# Swapping side chains on an antibody against ribosomal protein bS20

A single tyrosine stands out among the arginines and lysines of this mostly helical site on bS20, a protein of the bacterial small ribosomal subunit. Our binder is an antibody Fv. All structures and binding effects here are computed predictions, not experimental findings.

Target: MVPNTQVNKSAEKRVRQDRRKREQNRLVRGYIRDMMRQARSTEDEQSAKEAIPHAYSILDKAAKKGLIPKKTCARYKARIALRANRLKVAE

Starting binder: VH: EVQLVESGGGLVQPGGSLRLSCAASGFDISDYNMHWVRQAPGKGLEWLGEIKVSDGYTDYADSVKGRFTISADTSKNTAYLQMNSLRAEDTAVYYCARGPNYDSDGYFAYWGQGTLVTVSS VL: DIQMTQSPSSLSASVGDRVTITCRASQDVFPFLAWYQQKPGKAPKLLIYSMKFRKSGVPSRFSGSGSGTDFTLTISSLQPEDFATYYCQQGYDAPATFGQGTKVEIK

Computed backbone of the complex, before any changes:
């Protein structure tokens, strides 16, 4: 019997699944960062307003899939909303 | 300027082995995942695998798992693809690739010119 | 593995035409979809990543859109240098997988 081989295979599967989720989480965070950077460079409120539904959809989908914690999803949504409000005031 | 240069391709018999190199410049590979992608003549693109250079984690497509090994040498800023038990269907142009930035590793923004591997009797 | 299906396999168009290429994933990859351009004898060139972000230097006539499993690359006014083969690729999960390609030819 080779117990180490069986344990290593289970641990390998778990490591692979965890890394895949971390990679997906990294992609979600990068997407949000890029989208917020693009929104900060826009000069009009309408372009920023169109970006919000996309960001919320991605954040909600990521939270549903377990890629980010629900608290993180809520925090990112709040940051996006604050950015949009600053654009309204500046106008 | 980011550049990737593949080398080591050539003609090899079925069952043979070949090692490809991907020399990187303009960035430090230890900050990125490095990828290998191939394209058989007249066909589409097939991802083969990756290495996260910082911790050595590798992942492979089922078509090459157990036969191909990806490694990196950070002192030479070079990634490698070791190909063993080669088959005729491995005939392709082999590319190495890197993402747009370190938080977008799932895409391939930078490619080498490719190196041709021909597996034939 | 996530299968990517492009449509059409080829198309003929004239300079100035609006060209639309579609890509369907076998599961939800939104928005982690990339588009590449490849000319004969050359490596693929990334055009768009994460569905809608153009890589630096890519002309604004290239745009991406989509939802869920259905994604679109649009070339608003085809130029002579745009005759090439285009590939979609999902960046959501390993293994990375590509569509079979769409060849855009001169009419």
């Amino acid at each position: 019997m080779v117990p180490n081989t069986q344990v290593n295979k289970s641990a390998e599967k778990r490591v692979r699944q965890d890394r895949r989720k971390r990679e997906q989480n990294r992609l979600v965070r990068g997407y949000i960062r890029d989208m917020m950077r693009q929104a900060r460079s826009t000069e009009d409120e309408q372009s920023a307003k169109e970006a919000i539904p996309h960001a919320y959809s991605i954040l909600d989908k990521a939270a549903k899939k377990g890629l980010i914690p629900k608290k993180t999803c809520a925090r990112y949504k709040a940051r996006i909303a604050l950015r949009a409000n600053r654009l309204k005031v500046a106008e | 300027e980011v550049q990737l240069v593949e080398s080591g391709g050539g003609l090899v018999q079925p069952g043979g082995s070949l090692r490809l190199s991907c020399a990187a410049s303009g960035f430090d590979i230890s900050d990125y995942n490095m990828h290998w992608v191939r394209q058989a003549p007249g066909k589409g693109l097939e991802w083969l695998g990756e290495i996260k250079v910082s911790d050595g984690y590798t992942d492979y497509a089922d078509s090459v798992k157990g036969r191909f090994t990806i490694s990196a040498d950070t002192s030479k800023n070079t990634a490698y693809l070791q190909m063993n038990s080669l088959r005729a269907e491995d005939t392709a142009v082999y590319y190495c690739a890197r993402g747009p930035n370190y938080d977008s590793d799932g895409y391939f923004a930078y490619w080498g010119q490719g190196t041709l591997v021909t597996v034939s009797s | 593995d996530i299968q990517m299906t492009q449509s059409p396999s080829s198309l003929s168009a004239s300079v100035g035409d609006r060209v639309t290429i579609t890509c369907r994933a076998s599961q939800d990859v939104f928005p982690f979809l990339a588009w590449y351009q490849q000319k004969p004898g050359k490596a693929p060139k990334l055009l768009i990543y994460s569905m809608k972000f153009r890589k630096s230097g890519v002309p604004s006539r290239f745009s991406g859109s989509g939802s869920g499993t259905d994604f679109t690359l649009t070339i608003s006014s085809l130029q002579p240098e745009d005759f090439a083969t285009y590939y979609c690729q999902q960046g959501y999960d390993a293994p990375a997988t590509f569509g079979q390609g769409t060849k855009v030819e001169i009419k």

Numbering runs sequentially along each chain. Binder residues are marked heavy or light, and the rest belong to the target. Each design builds on the running best, initially the starting binder.

## Heavy serine 104 to leucine, light tyrosine 92 to arginine

Will the target be bound less tightly after these swaps? Yes, less tightly, the prediction says. Light Tyr92, in CDR-L3, lies against Gln24, Lys65 and Leu67 and makes a backbone hydrogen bond to Gln24, while heavy Ser104, in CDR-H3, grazes Leu27. The variant has no reliable pose, but arginine near Lys65 could be repelled.

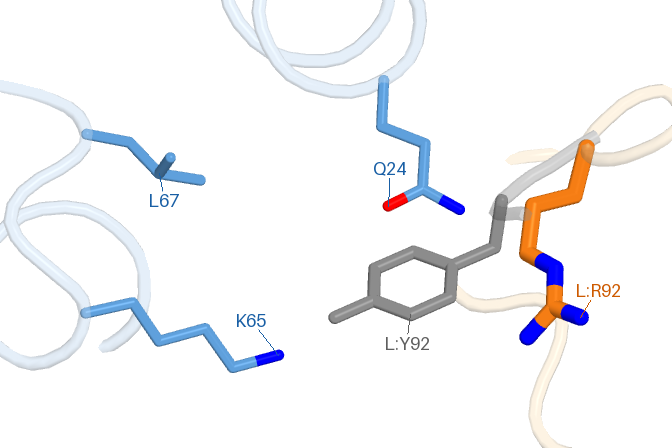
Light tyrosine 92 to arginine near Gln24, Lys65 and Leu67, with the old side chain gray, the new one orange and target residues blue. Each close-up shows one of several predicted models, with close polar atoms joined by dashes; only those that persist from model to model count as bonds in the text.

## Heavy glycine 99 to alanine, heavy serine 104 to isoleucine

Should this variant be considered a downgrade? Yes, a predicted downgrade. Heavy Gly99 has no steady target contact, and heavy Ser104 very little. Added bulk might crowd CDR-H3, though the new pose is too uncertain to tell.

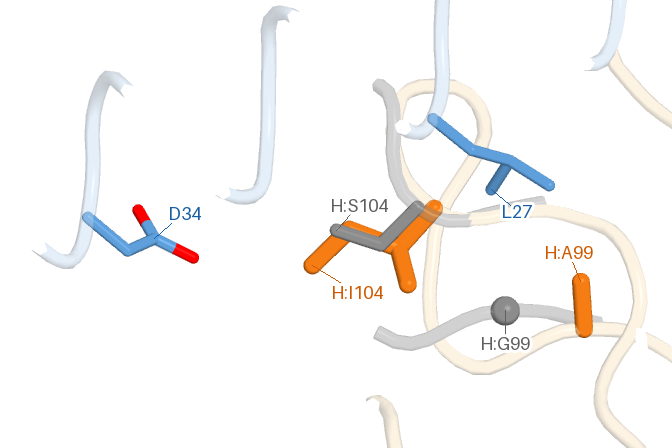
Heavy serine 104 to isoleucine and glycine 99 to alanine, with Leu27 and Asp34.

## Heavy tyrosine 57 to arginine, heavy aspartate 59 to glycine, light tyrosine 92 to glutamate

Does this trio compromise binding? Yes, in the model it does, leaving no dependable pose. Heavy Tyr57, in CDR-H2, rests on Arg19, so arginine there may bring like charges together. The light Tyr92 ring also goes, while heavy Asp59 has no steady contact to lose.

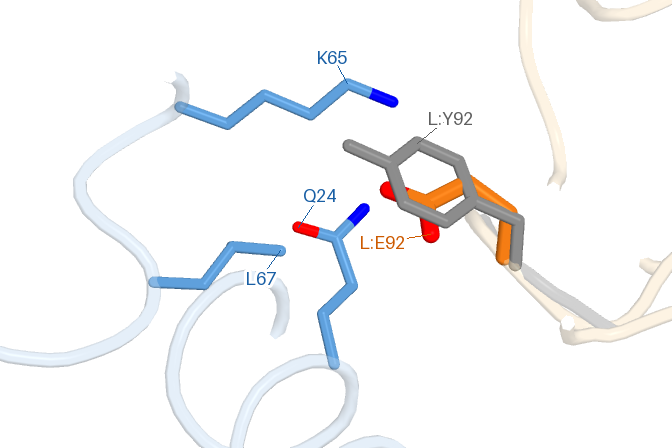
Light tyrosine 92 to glutamate, overlaid on the earlier pose, with Gln24, Lys65 and Leu67.

## Light phenylalanine 30 to leucine, light aspartate 93 to proline

Does this pair improve binding, or is it a liability? Neither; it's predicted to be neutral, and isn't kept. In CDR-L1, light Phe30 packs against Ile58 and Lys61, whereas leucine only brushes Ile58. Proline gives up the light Asp93 salt bridge to Arg20. Light Tyr92 trades its Gln24 hydrogen bond and Leu67 contact for Arg20's backbone and Leu27, perhaps compensating.

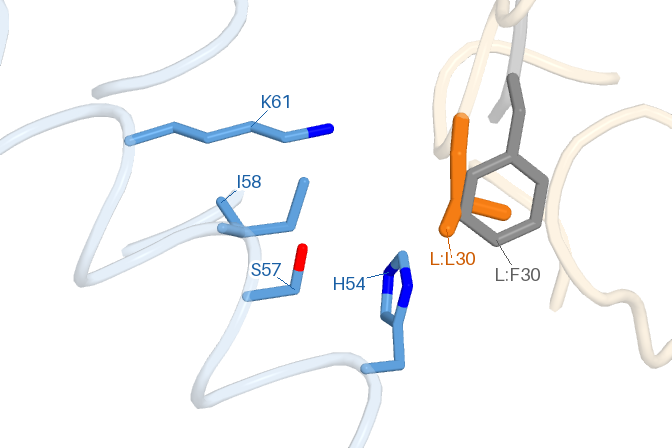
Light phenylalanine 30 to leucine, with His54, Ser57, Ile58 and Lys61.

## Heavy aspartate 59 to asparagine, light aspartate 28 to tyrosine, light proline 31 to leucine

How would you describe the impact on binding? Negative, the model suggests, with no trustworthy pose. Light Asp28 forms a salt bridge with Lys65, and light Pro31 sits against Tyr31 and Ile58. Losing that charge or proline's rigidity could hurt, though the heavy swap can't be excluded.

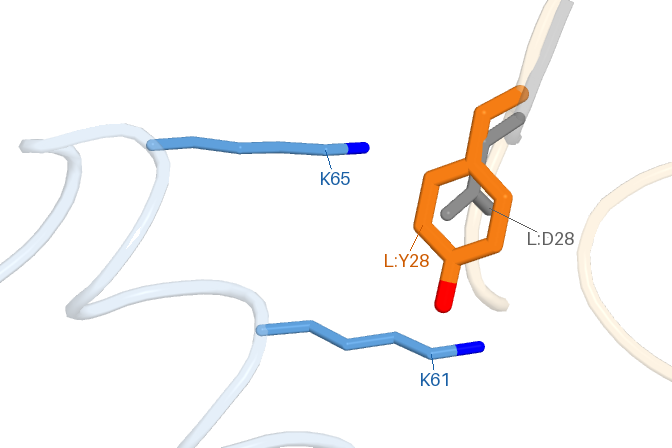
Light aspartate 28 to tyrosine, overlaid on the earlier pose, with Lys61 and Lys65.

## Heavy tyrosine 57 to lysine, heavy aspartate 103 to tyrosine

Does binding survive these swaps intact? No, it's predicted to weaken. Heavy Asp103, in CDR-H3, touches Gly30 and forms a salt bridge with Arg33, which tyrosine cannot do. Lysine would put positive charge beside Arg19. With the pose unresolved, either could be responsible.

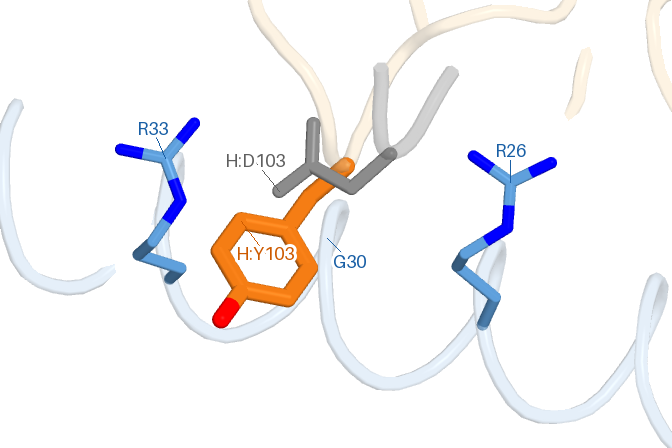
Heavy aspartate 103 to tyrosine, with Arg26, Gly30 and Arg33.

## Light aspartate 93 to glutamate, light alanine 94 to arginine

Will the target be bound less tightly now? No, about equally tightly in the model, so the running best stands. Glutamate only skims Arg20 and Gln24, losing the salt bridge, and arginine brings like charge near Arg20, which alanine merely grazed. That salt bridge again looks dispensable.

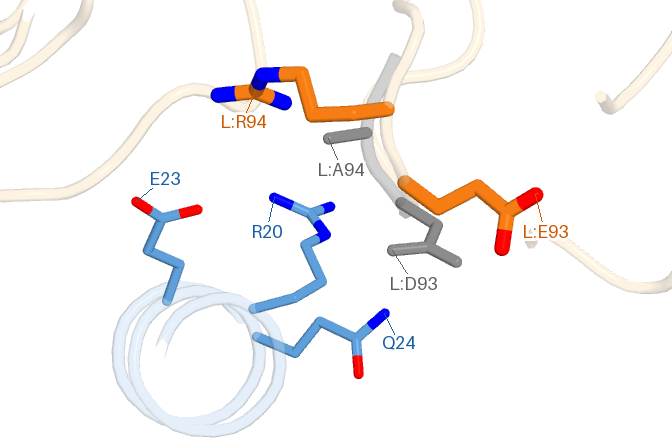
Light aspartate 93 to glutamate and alanine 94 to arginine, with Arg20, Glu23 and Gln24.

## Light phenylalanine 53 to tyrosine

Is adding this hydroxyl a downgrade? Yes, a computed downgrade, and the pose becomes uncertain. Light Phe53, in CDR-L2, nestles among Tyr31, Asp34, Met35 and Gln38. That spot may lack room for a hydroxyl, or a partner to repay the cost of burying it.

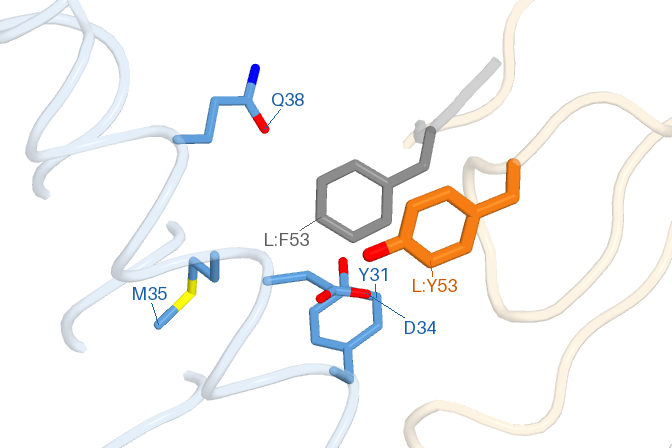
Light phenylalanine 53 to tyrosine, with Tyr31, Asp34, Met35 and Gln38.

## Heavy serine 104 to isoleucine

Does this swap alone compromise binding? Yes, according to the prediction. Serine's faint contact with Leu27 explains little, and isoleucine yields no firm pose. With leucine also in a weaker design, the position seems to dislike bulky hydrophobic side chains.

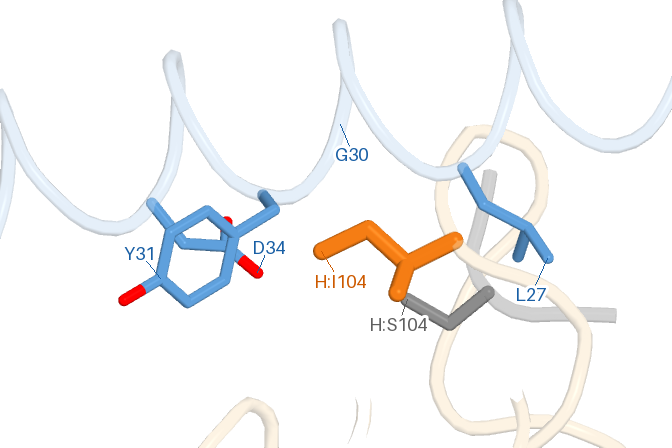
Heavy serine 104 to isoleucine, with Leu27, Gly30, Tyr31 and Asp34.

## Heavy tyrosine 102 to glutamine, light aspartate 28 to tyrosine, light aspartate 93 to glycine

Do these swaps improve binding, or are they a liability? They're a predicted liability, with no clear pose. Heavy Tyr102 only grazes Arg26, but the light swaps remove salt bridges to Lys65 and Arg20. Since the latter has seemed expendable, light Asp28 is a plausible suspect.

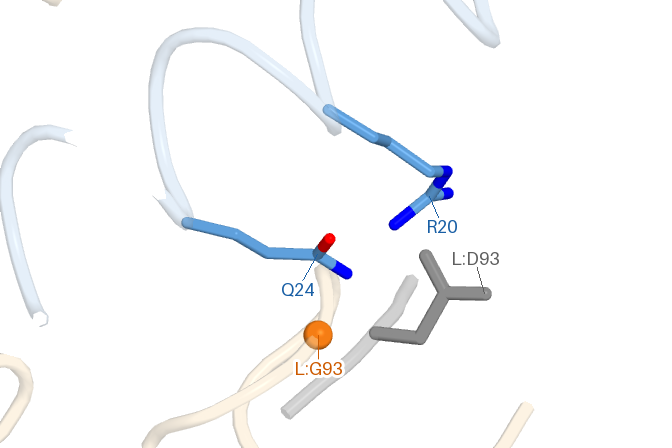
Light aspartate 93 to glycine, with Arg20 and Gln24.

## Light tyrosine 92 to histidine

How would you describe this swap's impact on binding? Negative, most likely, as modelled. No convincing pose emerges, but the smaller, more polar ring probably can't cover Gln24, Lys65 and Leu67 as tyrosine does. Lost packing would also fit the arginine and glutamate designs.

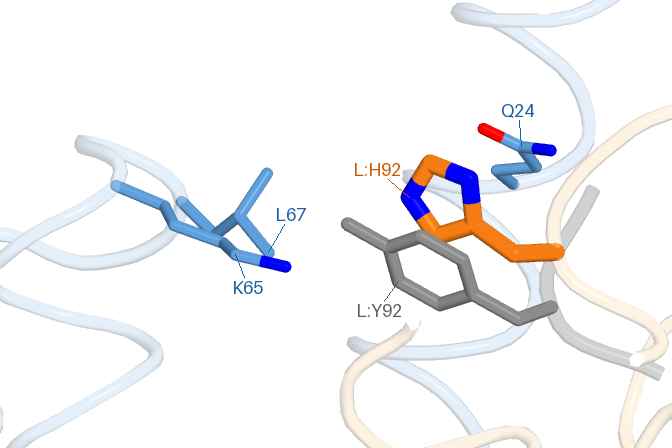
Light tyrosine 92 to histidine, with Gln24, Lys65 and Leu67.

## Heavy tyrosine 57 to tryptophan, heavy aspartate 103 to glutamate, light phenylalanine 30 to methionine

Does binding survive this trio intact? Yes, and it's predicted to improve, making this the running best. Tryptophan keeps a ring on Arg19. Glutamate, longer than aspartate, forms salt bridges with Arg29 as well as Arg33. Methionine moves from Ile58 and Lys61 to His54, and heavy Tyr102 gains a backbone hydrogen bond to Arg26. Glutamate's reach may help, but no swap is tested alone.

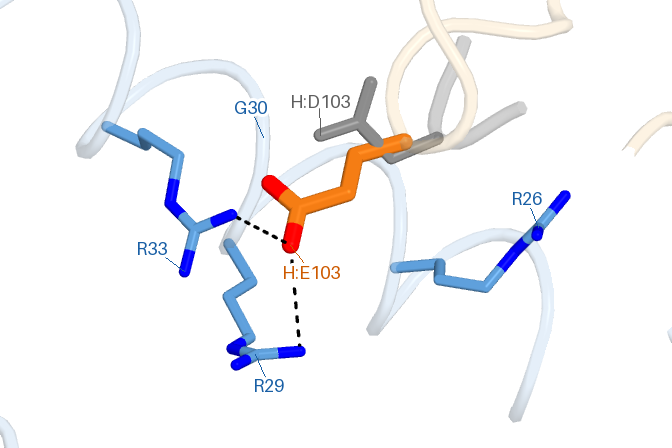
Heavy aspartate 103 to glutamate, with Arg26, Arg29, Gly30 and Arg33.

## Heavy aspartate 59 to glutamine, heavy aspartate 105 to glutamine, light phenylalanine 53 to tyrosine

Will the target be bound less tightly after these? Yes, the model says so, and offers no secure pose. Heavy Asp105, in CDR-H3, pairs with Arg26 but lies near like-charged Glu23, and heavy Asp59 has no steady partner. Light Tyr53, already unfavorable alone, could account for the drop.

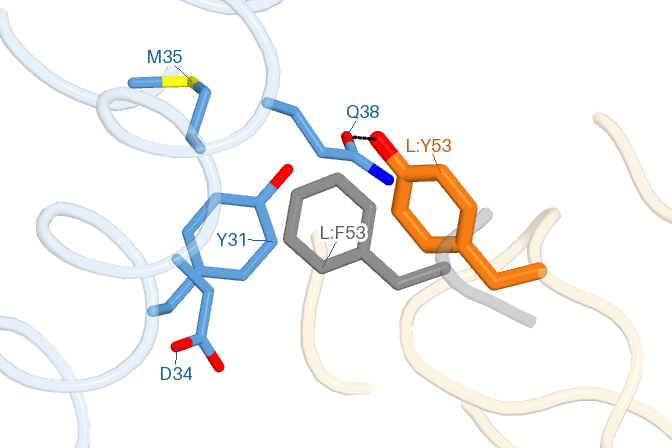
Light phenylalanine 53 to tyrosine, with Tyr31, Asp34, Met35 and Gln38.

## Heavy asparagine 33 to aspartate, heavy asparagine 101 to leucine, light methionine 30 to lysine

Should we consider this variant a downgrade? Yes, a large predicted one. Heavy Asn33, in CDR-H1, brushes Glu23 and Arg26, heavy Asn101 brushes Asp34, and light Met30 leans on His54. The new pose is unreliable, but aspartate near Glu23 and lysine near Lys61 could both be repelled.

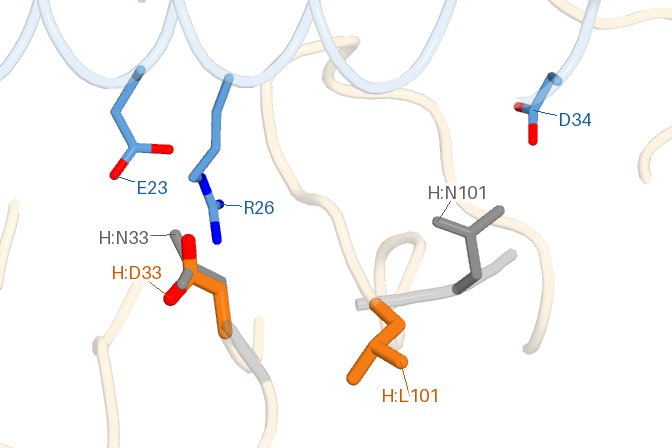
Heavy asparagine 101 to leucine and asparagine 33 to aspartate, overlaid on the earlier pose, with Glu23, Arg26 and Asp34.

## Heavy serine 104 to asparagine

Does this swap compromise binding? No, it's a predicted improvement and becomes the running best. Serine by now hydrogen-bonds to Asp34, and asparagine does too, which leucine and isoleucine side chains cannot. Heavy Glu50 and heavy Asp59 gain salt bridges to Arg20 and Arg16, and heavy Asn33 bonds to Arg26, although heavy Glu103 loses Arg29. The benefit may come from the interface resettling.

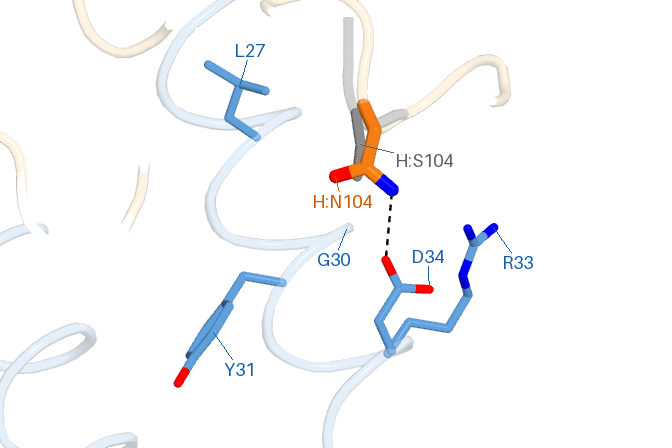
Heavy serine 104 to asparagine, with Leu27, Gly30, Tyr31, Arg33 and Asp34.

## Heavy asparagine 33 to tyrosine, light arginine 54 to leucine

Is this pair an improvement or a liability? Neither; it's neutral in the model, and isn't kept. Tyrosine retains asparagine's hydrogen bonds to Glu23 and Arg26, adds one to Arg19 and packs against Glu23. Heavy Tyr102 loses its bond to Arg26, possibly offsetting that. Light position 54 has no steady contact either way.

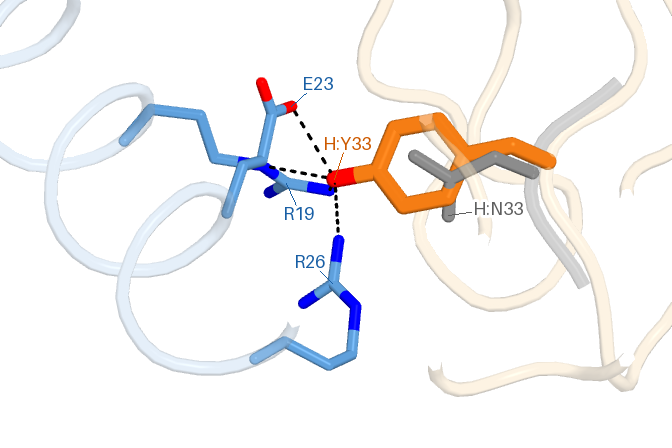
Heavy asparagine 33 to tyrosine, with Arg19, Glu23 and Arg26.

## Light methionine 51 to alanine, light arginine 54 to leucine

How would you describe the impact of these CDR-L2 swaps? Positive, the prediction says, and both join the running best. Light Met51 grazed His54, and neither new residue steadily touches the target. Yet light Met30 shifts from His54 to Lys61 and Ala62, and light Asp28 regains its salt bridge to Lys65. The effect looks indirect, perhaps through room made for CDR-L1.

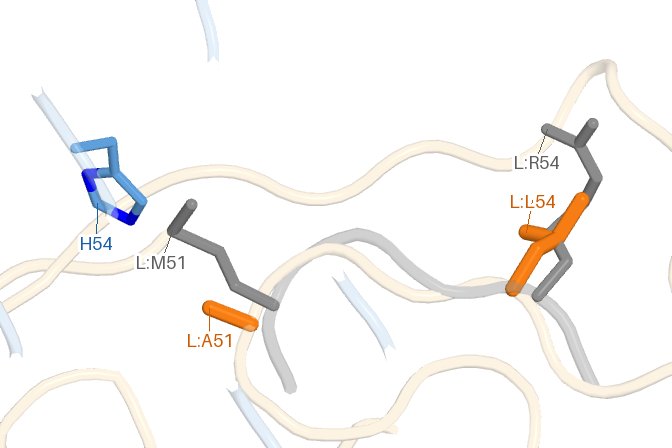
Light methionine 51 to alanine and arginine 54 to leucine, with His54.

## Heavy tryptophan 57 to tyrosine, heavy proline 100 to leucine, heavy aspartate 105 to glutamine

Does binding survive these swaps intact? Yes, and it's predicted to improve, so all three are kept. Tryptophan covers Val15, Arg16 and Arg19, tyrosine only Arg19. Glutamine sheds both the Arg26 salt bridge and the repulsion from Glu23, while heavy position 100 stays out of steady contact. Light Phe32 gains Tyr31, but heavy Asn104 loses its bond to Asp34. These contacts don't readily explain the gain.

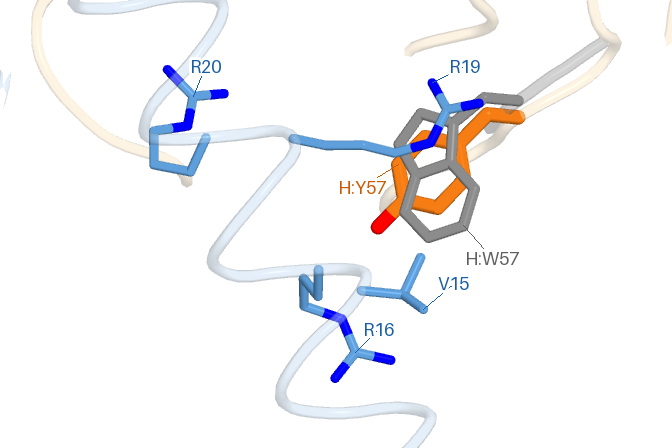
Heavy tryptophan 57 to tyrosine, with Val15, Arg16, Arg19 and Arg20.

## What this target wants

That design is the best overall, with a confidently modelled interface and far better predicted binding than the start. It carries heavy Leu100, Glu103, Asn104 and Gln105, and light Met30, Ala51 and Leu54.

Final binder: VH: EVQLVESGGGLVQPGGSLRLSCAASGFDISDYNMHWVRQAPGKGLEWLGEIKVSDGYTDYADSVKGRFTISADTSKNTAYLQMNSLRAEDTAVYYCARGLNYENQGYFAYWGQGTLVTVSS VL: DIQMTQSPSSLSASVGDRVTITCRASQDVMPFLAWYQQKPGKAPKLLIYSAKFLKSGVPSRFSGSGSGTDFTLTISSLQPEDFATYYCQQGYDAPATFGQGTKVEIK

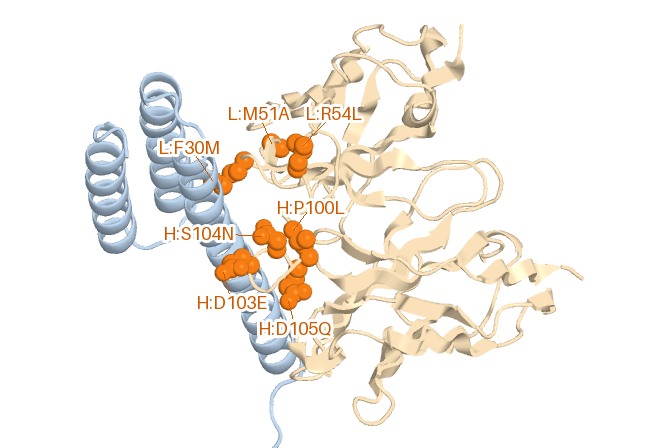
The final complex, with the target pale blue, the binder pale orange and side chains that differ from the start as orange spheres.

The predictions favor nonpolar and aromatic packing from the light chain: Pro31, Phe32 and Phe53 around the target's Tyr31, with light Met30 on Ile58 and Lys61, and light Tyr92 on Gln24 and Leu67. On the heavy chain, they favor a ring at 57 against Arg19 and a small polar residue, preferably asparagine, at 104.

They also favor acids facing the target's basic residues, notably heavy Glu103 at Arg33 and light Asp28 at Lys61 and Lys65, though the salt bridges from light 93 and heavy 105 appear optional.

The clearest things to avoid, each tested alone, are tyrosine at light 53, histidine at light 92 and isoleucine at heavy 104. Positive charge at heavy 57 or light 30, and loss of the acid at light 28 or heavy 103, also look unfavorable, but only on the evidence of combined swaps.